Shaping an antibody against a Gigasporaceae protein

The target is 11730_t:CDS:1, a protein from the fungal family Gigasporaceae, or possibly one domain of it.

Target sequence: MRRPLDPVWEHFATTALKSPGHFSAVCKYCNTQFSHGRPNELEVHLAKECEGESIDDEIRSKYFEIAVQRQLSKEKTSSKN

Starting antibody Fv: VH: QVQLVQSGAEVKKPGSSVKVSCKASGGTLSLSVISWVRQAPGQGLEWMGWIFTSSGSTNYAQKFQGRVIITADESSNTAYMELNSLKSEDTAVYYCAKNYRDEGRKKAKGYTIALGIWGQGTMVTVSS VL: DIVLTQTPLSLPVSLGDQASISCRSSQSLLDSSGIAELHWYLQKPGQSPKLLIYKTSNRFSGVPDRFSGSGSGTDFTLKISRVEAEDLGVYFCSQASLGTPTTFGAGTKLELK

Computed backbone of the complex, before any changes:
Amino acid sequence: MRRPLDPVWEHFATTALKSPGHFSAVCKYCNTQFSHGRPNELEVHLAKECEGESIDDEIRSKYFEIAVQRQLSKEKTSSKN
Amino acid sequence: QVQLVQSGAEVKKPGSSVKVSCKASGGTLSLSVISWVRQAPGQGLEWMGWIFTSSGSTNYAQKFQGRVIITADESSNTAYMELNSLKSEDTAVYYCAKNYRDEGRKKAKGYTIALGIWGQGTMVTVSS
Amino acid sequence: DIVLTQTPLSLPVSLGDQASISCRSSQSLLDSSGIAELHWYLQKPGQSPKLLIYKTSNRFSGVPDRFSGSGSGTDFTLKISRVEAEDLGVYFCSQASLGTPTTFGAGTKLELK
Repeated sequence: MRRPLDPVWEHFATTALKSPGHFSAVCKYCNTQFSHGRPNELEVHLAKECEGESIDDEIRSKYFEIAVQRQLSKEKTSSKN
Repeated sequence: QVQLVQSGAEVKKPGSSVKVSCKASGGTLSLSVISWVRQAPGQGLEWMGWIFTSSGSTNYAQKFQGRVIITADESSNTAYMELNSLKSEDTAVYYCAKNYRDEGRKKAKGYTIALGIWGQGTMVTVSS
Repeated sequence: DIVLTQTPLSLPVSLGDQASISCRSSQSLLDSSGIAELHWYLQKPGQSPKLLIYKTSNRFSGVPDRFSGSGSGTDFTLKISRVEAEDLGVYFCSQASLGTPTTFGAGTKLELK
């Protein structure tokens, strides 16, 4: 992978897009396709949407917590301005 | 299926503290969100906070910030809620509850922070 | 904090009636994938609350199909197609949206006329 080390990408098969640093993604567990993969969308997918039988509770729980923490961070920034 | 068994009823004096335990049996607290919810007599449900058991991260309702401590001990499979500086208004039934997970089924829509399993409740009475 | 307003607060019914309970949120509950963490609980007298419906419309295990949930964004409804005696009690809606504290509606008491 030639992109930043966001852990969520390890769960997706990626293809570089024309725009540098942009990737399409296919979920390794359920084959859902993302034409422009964004880490927050991929995290929510693993946590709440993925219907793949091979995804385990550890992965769901990890990305569920990550998604919650990302949103809490966003809310605190918004409320302090 | 997982069951949550809470410690017994307590009678406390104002200004003291209470620590309620919530032990899982028939399953594990690992990889869970455990919430604490209270209900004063004749009243509705009031969320106090939660803990992500694997990381220990907590989030508390503003009303309880500074008075509540939620912890989890994975080795004993037990979560705890401690409420300090008790007042008569803290008289309530205190519930622990675990988030729902659709473990090993095709119904993957099930991973949520909805409270799928509730403890039996612990009555805490605060009186002089 | 997100405020949930339940109506009615008391719902007298006869057995066999259809019942409808509303929960309105002070802000949209939709996440980035279009899912709302809006949940419904029933508390029977002397019991702990029990989950009925999660994520707006999904029936929890063992919940009869006479219960259905619907809604989007800010307006949510729980319907009971034919009320039975075992359905009596207090219904709470709850939201657990990412990034906000969990909150509950004030409850709706479903009771016999």

The site is mostly helical, spanning target residues E41 to E75, with charged side chains around the nonpolar F64, A67 and V68. Numbering is sequential along each chain, not by an antibody scheme. Every structure and binding outcome here is computed, not measured. Each round alters the template, the best design so far.

1. What's the predicted verdict on S to A at light-chain position 33? No real change in binding. This CDR-L1 serine hydrogen-bonds to target E49. Alanine loses the bond but keeps the packing, so the hydroxyl seems dispensable. The template stays.

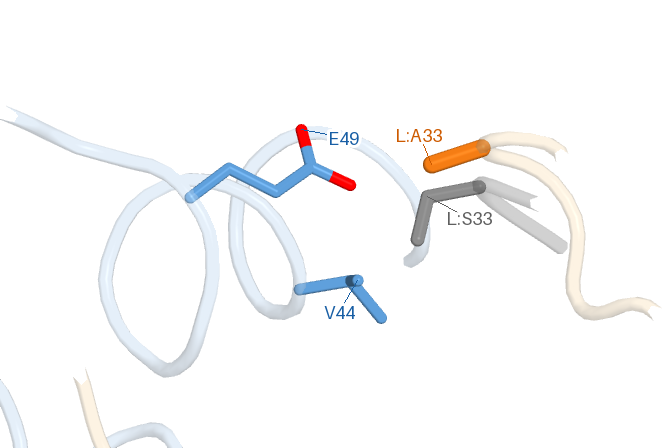
Light-chain S to A at position 33 near target V44 and E49, with the old side chain gray, the new orange and the target blue. Here and below, any dashes link polar atoms that lie close in one sampled model; the text follows the consensus of the predictions, so the two can differ.

2. What's S to F at heavy-chain position 55 likely to do to binding? Probably nothing. In CDR-H2, a hydrogen bond to target E65 gives way to packing against K62 and E65, apparently an even trade. We keep serine.

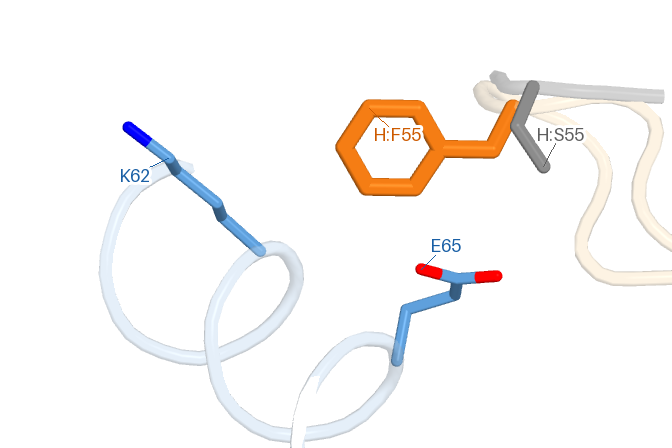
Heavy-chain S to F at position 55, with target K62 and E65.

3. Where does I to N at light-chain position 35 stand against the template? Level, in predicted binding. This CDR-L1 isoleucine only grazes target K48 and E49, and asparagine makes no lasting contact, so little seems at stake. Isoleucine stays.

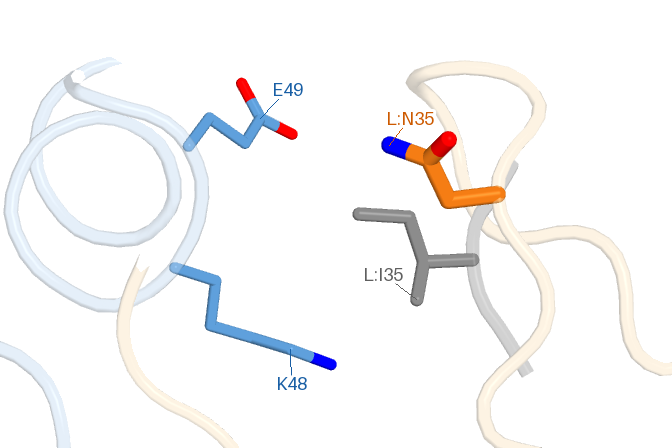
Light-chain I to N at position 35, with target K48 and E49.

4. Would you agree that F to Y at heavy-chain position 52, with E to A at light-chain position 37, makes a better binder? The prediction disagrees: it binds worse, with no reliable pose. F52 in CDR-H2 lies against target F64, E65 and V68, where an added hydroxyl may fit poorly. Alanine also removes CDR-L1's E37 salt bridge to target K48. Either could be responsible, and both are dropped.

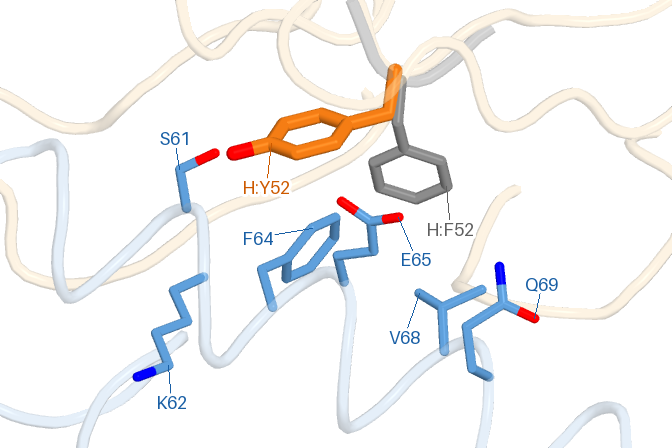
Heavy-chain F to Y at position 52, overlaid on the earlier pose near target F64, E65 and V68.

5. Would S to G at heavy-chain position 55, with T to V at light-chain position 100, bind less well? No, it is predicted to bind better. Glycine bonds to target E65 through its backbone, and heavy-chain S54 and S57 gain hydrogen bonds there too, perhaps because the loop settles closer. In CDR-L3, valine brushes target E75, where threonine had no steady contact. Credit cannot be divided, and the pair enters the template.

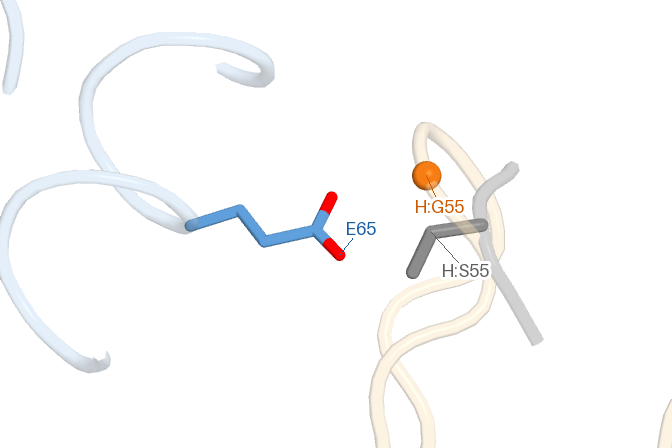
Heavy-chain S to G at position 55, with target E65.

6. What's the computed verdict on G to K at heavy-chain position 55, with L to S at light-chain position 98? Weaker binding, and an uncertain pose. L98 in CDR-L3 covers target F64, A67 and V68, a greasy patch that small, polar serine would cover poorly. Lysine might also disturb the backbone bond to E65, although position 55 has accepted bulk before. Neither is kept.

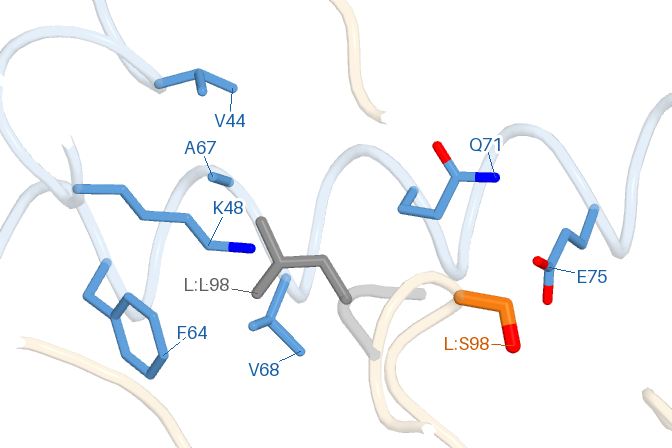
Light-chain L to S at position 98, with target F64, A67 and V68.

7. What's I to W at heavy-chain position 113 likely to do to binding? Likely enhance it. This CDR-H3 isoleucine reaches only target F64, whereas tryptophan spans F64 and V68, and heavy-chain W50 now packs against V68 and L72. Hydrogen bonds from heavy-chain S54 and G55 to E65, and from N59 to Q69, disappear, so broader nonpolar burial seems to outweigh them. Tryptophan joins the template.

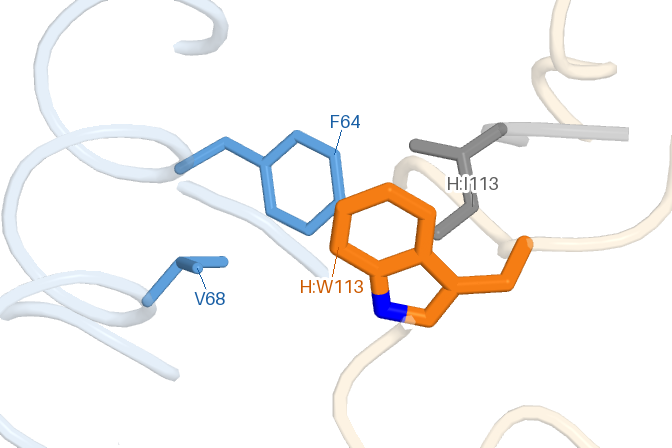
Heavy-chain I to W at position 113, with target F64 and V68.

8. Where does V to D at heavy-chain position 33 stand? Far behind the template in predicted binding, with no dependable pose. This CDR-H1 valine rests against target F64, and burying a carboxylate beside that ring is probably costly. Valine stays.

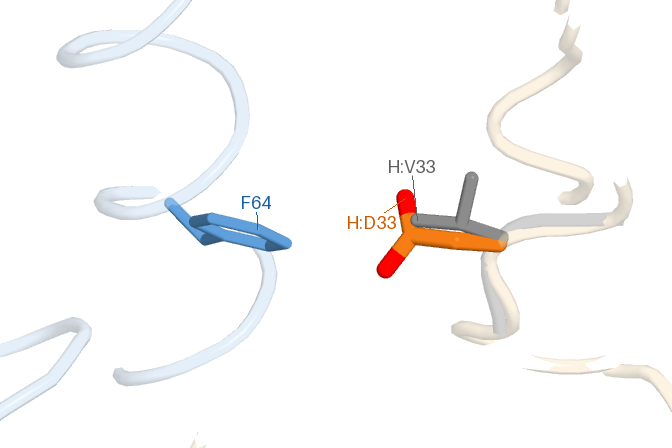
Heavy-chain V to D at position 33, overlaid on the earlier pose near target F64.

9. Suppose we claim that R to H at heavy-chain position 101, with K to R at heavy-chain position 107, binds better. Do you agree? The prediction has it about equal. In CDR-H3, the salt bridge to target D57 fades to a glancing contact, and position 107 loses its faint touch on E51. Light-chain S33 regains a hydrogen bond to target E49. The bridge appears not to be essential, and the template stands.

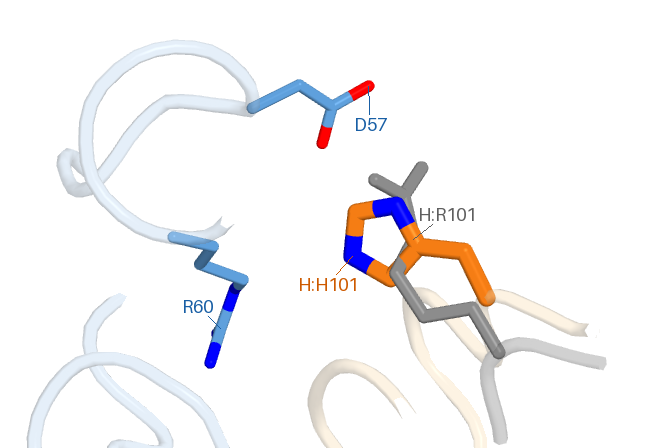
Heavy-chain R to H at position 101, with target D57 and R60.

10. Would L to K at heavy-chain position 31 bind less well? Yes, far less well by prediction, with no trustworthy pose. This CDR-H1 leucine packs against target D57, E58 and S61. Lysine looks like a natural partner for the acids, but the spot seems to need nonpolar bulk more than opposite charge. Leucine stays.

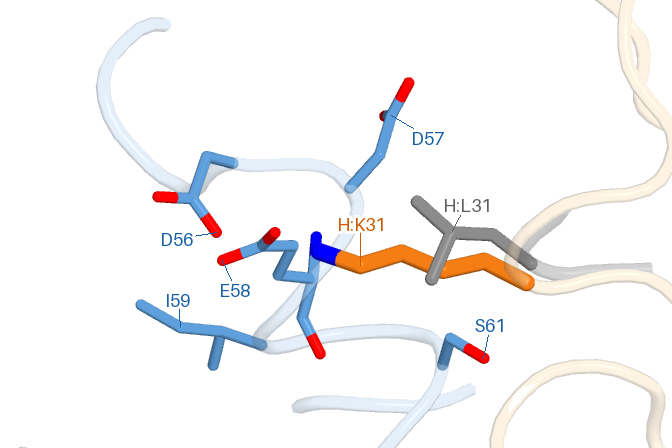
Heavy-chain L to K at position 31, overlaid on the earlier pose near target D57, E58 and S61.

11. What's the predicted verdict on F to L at heavy-chain position 52, with Y to I at heavy-chain position 111? Much weaker binding, and no settled pose. Both rings lie against target F64, with Y111 in CDR-H3 also covering R60 and S61. Smaller, branched side chains may not replace those flat faces, though we cannot say which loss matters more. Both rings stay.

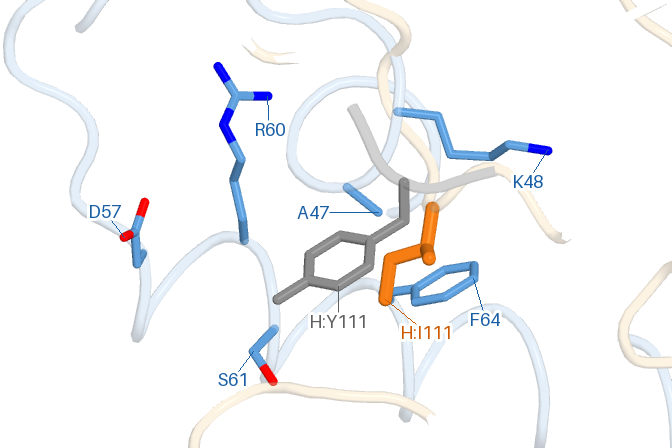
Heavy-chain Y to I at position 111, overlaid on the earlier pose near target R60, S61 and F64.

12. What are S to W at heavy-chain position 57 and Y to K at heavy-chain position 111 likely to do to binding? Likely diminish it greatly, and no convincing pose emerges. S57 in CDR-H2 bonds to target E65 through side chain and backbone, where tryptophan may be too large. Lysine would replace a packing ring with positive charge beside target R60. Either could hurt, and both are discarded.

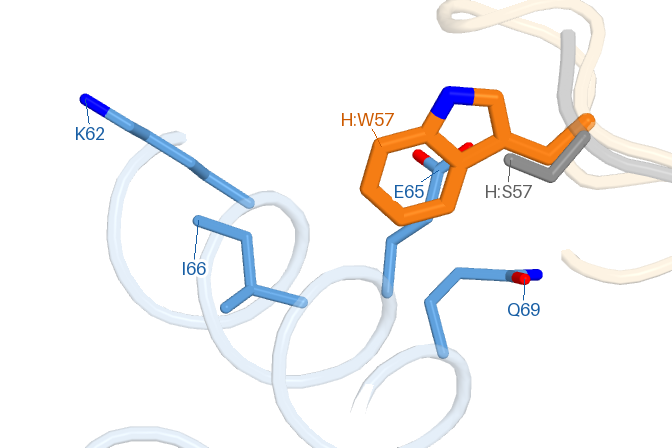
Heavy-chain S to W at position 57, overlaid on the earlier pose near target E65 and Q69.

13. Where does F to M at heavy-chain position 52, with N to D at heavy-chain position 99, stand? Far behind in predicted binding, its pose unresolved. Flexible methionine may not match the ring's fit against target F64, E65 and V68. N99 in CDR-H3 has no steady target contact, but a new charge could unsettle the loop. The cause stays open and the template unchanged.

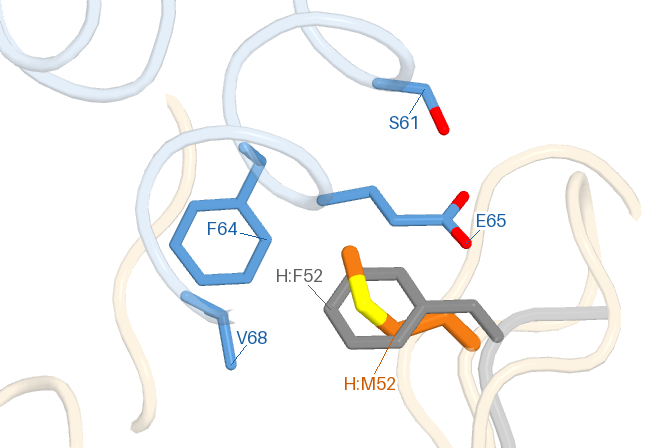
Heavy-chain F to M at position 52, with target F64, E65 and V68.

14. Would you agree that L to W at heavy-chain position 31, with S to R at light-chain position 32, makes a better binder? The prediction agrees. Tryptophan meets the same target D57, E58 and S61 as leucine, presumably over more surface. In CDR-L1, arginine reaches target E41 for a salt bridge where serine had no stable contact. Either or both may help, and both enter the template.

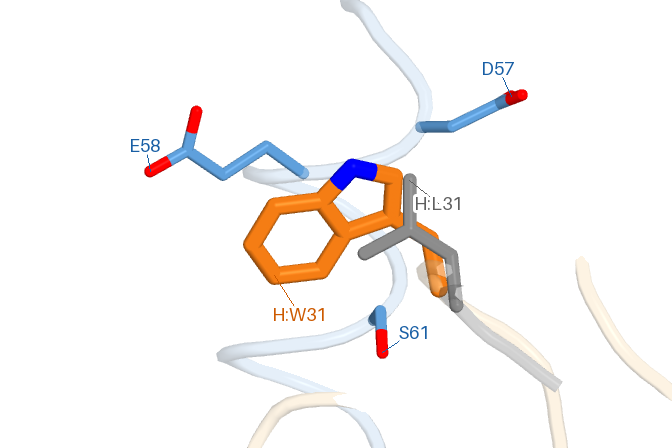
Heavy-chain L to W at position 31, with target D57, E58 and S61.

15. Would G to L at heavy-chain position 110 bind less well? No, it is expected to bind better. This CDR-H3 glycine makes a backbone-to-backbone hydrogen bond with target K48. Leucine instead packs against K48 and E49, plausibly along their nonpolar stems. Heavy-chain Y111 also gains packing on target A47, and N59 on L72. Leucine joins the template.

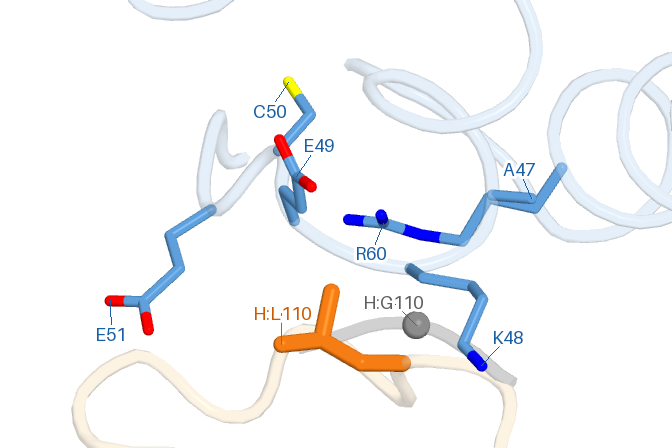
Heavy-chain G to L at position 110, with target A47, K48 and E49.

16. What's the computed verdict on L to A at heavy-chain position 110? Weaker binding. Alanine still touches target K48 but not E49, and heavy-chain Y111 loses its packing on A47. A new backbone bond from heavy-chain K109 to target R60 apparently cannot compensate, suggesting that leucine's reach matters. Leucine stays.

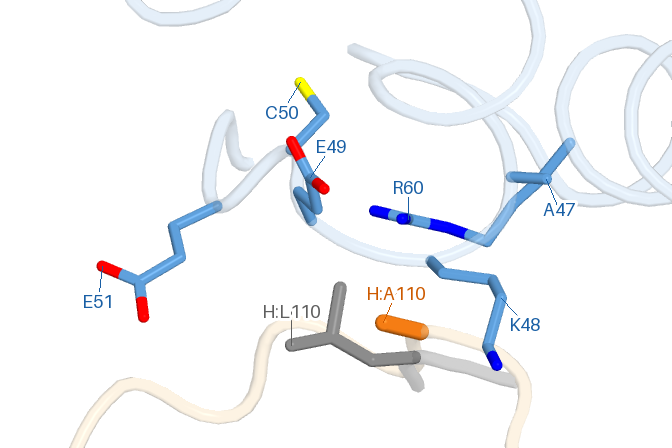
Heavy-chain L to A at position 110, with target A47, K48 and E49.

The best design is the template from round 15, with a confidently modelled interface and far better predicted binding than the start. It carries heavy-chain W31, G55, L110 and W113, and light-chain R32 and V100.

Final sequence: VH: QVQLVQSGAEVKKPGSSVKVSCKASGGTLSWSVISWVRQAPGQGLEWMGWIFTSGGSTNYAQKFQGRVIITADESSNTAYMELNSLKSEDTAVYYCAKNYRDEGRKKAKLYTWALGIWGQGTMVTVSS VL: DIVLTQTPLSLPVSLGDQASISCRSSQSLLDRSGIAELHWYLQKPGQSPKLLIYKTSNRFSGVPDRFSGSGSGTDFTLKISRVEAEDLGVYFCSQASLGVPTTFGAGTKLELK

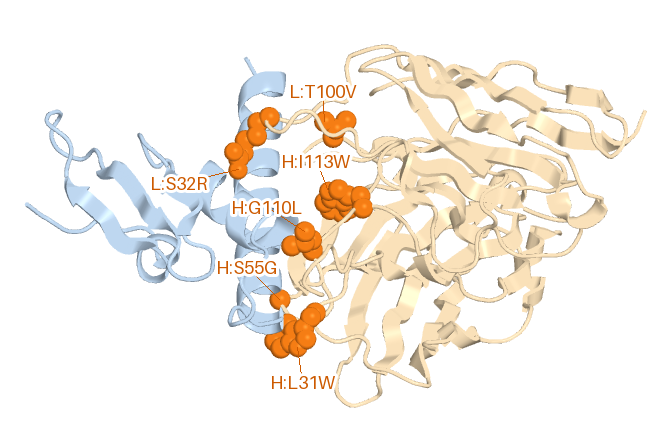
The final complex, with the target pale blue, the binder pale orange and the changed side chains as orange spheres.

So what does this target want? The predictions favor broad nonpolar cover of its F64, A67, V68 and L72, supplied by heavy-chain V33, W50, F52, Y111 and W113 and light-chain L98. They favor hydrophobic bulk even against charged residues, with heavy-chain W31 on target D57 and E58, and L110 on K48 and E49. Polar partners complete the interface: small heavy-chain S57 bonds to target E65, while light-chain R32 and E37 pair with target E41 and K48, though none of these is tested alone.

The predictions argue against aspartate at heavy-chain position 33, lysine at 31 and trimming leucine at 110. Replacing heavy-chain F52 or Y111, or light-chain L98, also looks risky, although that evidence comes only from paired changes.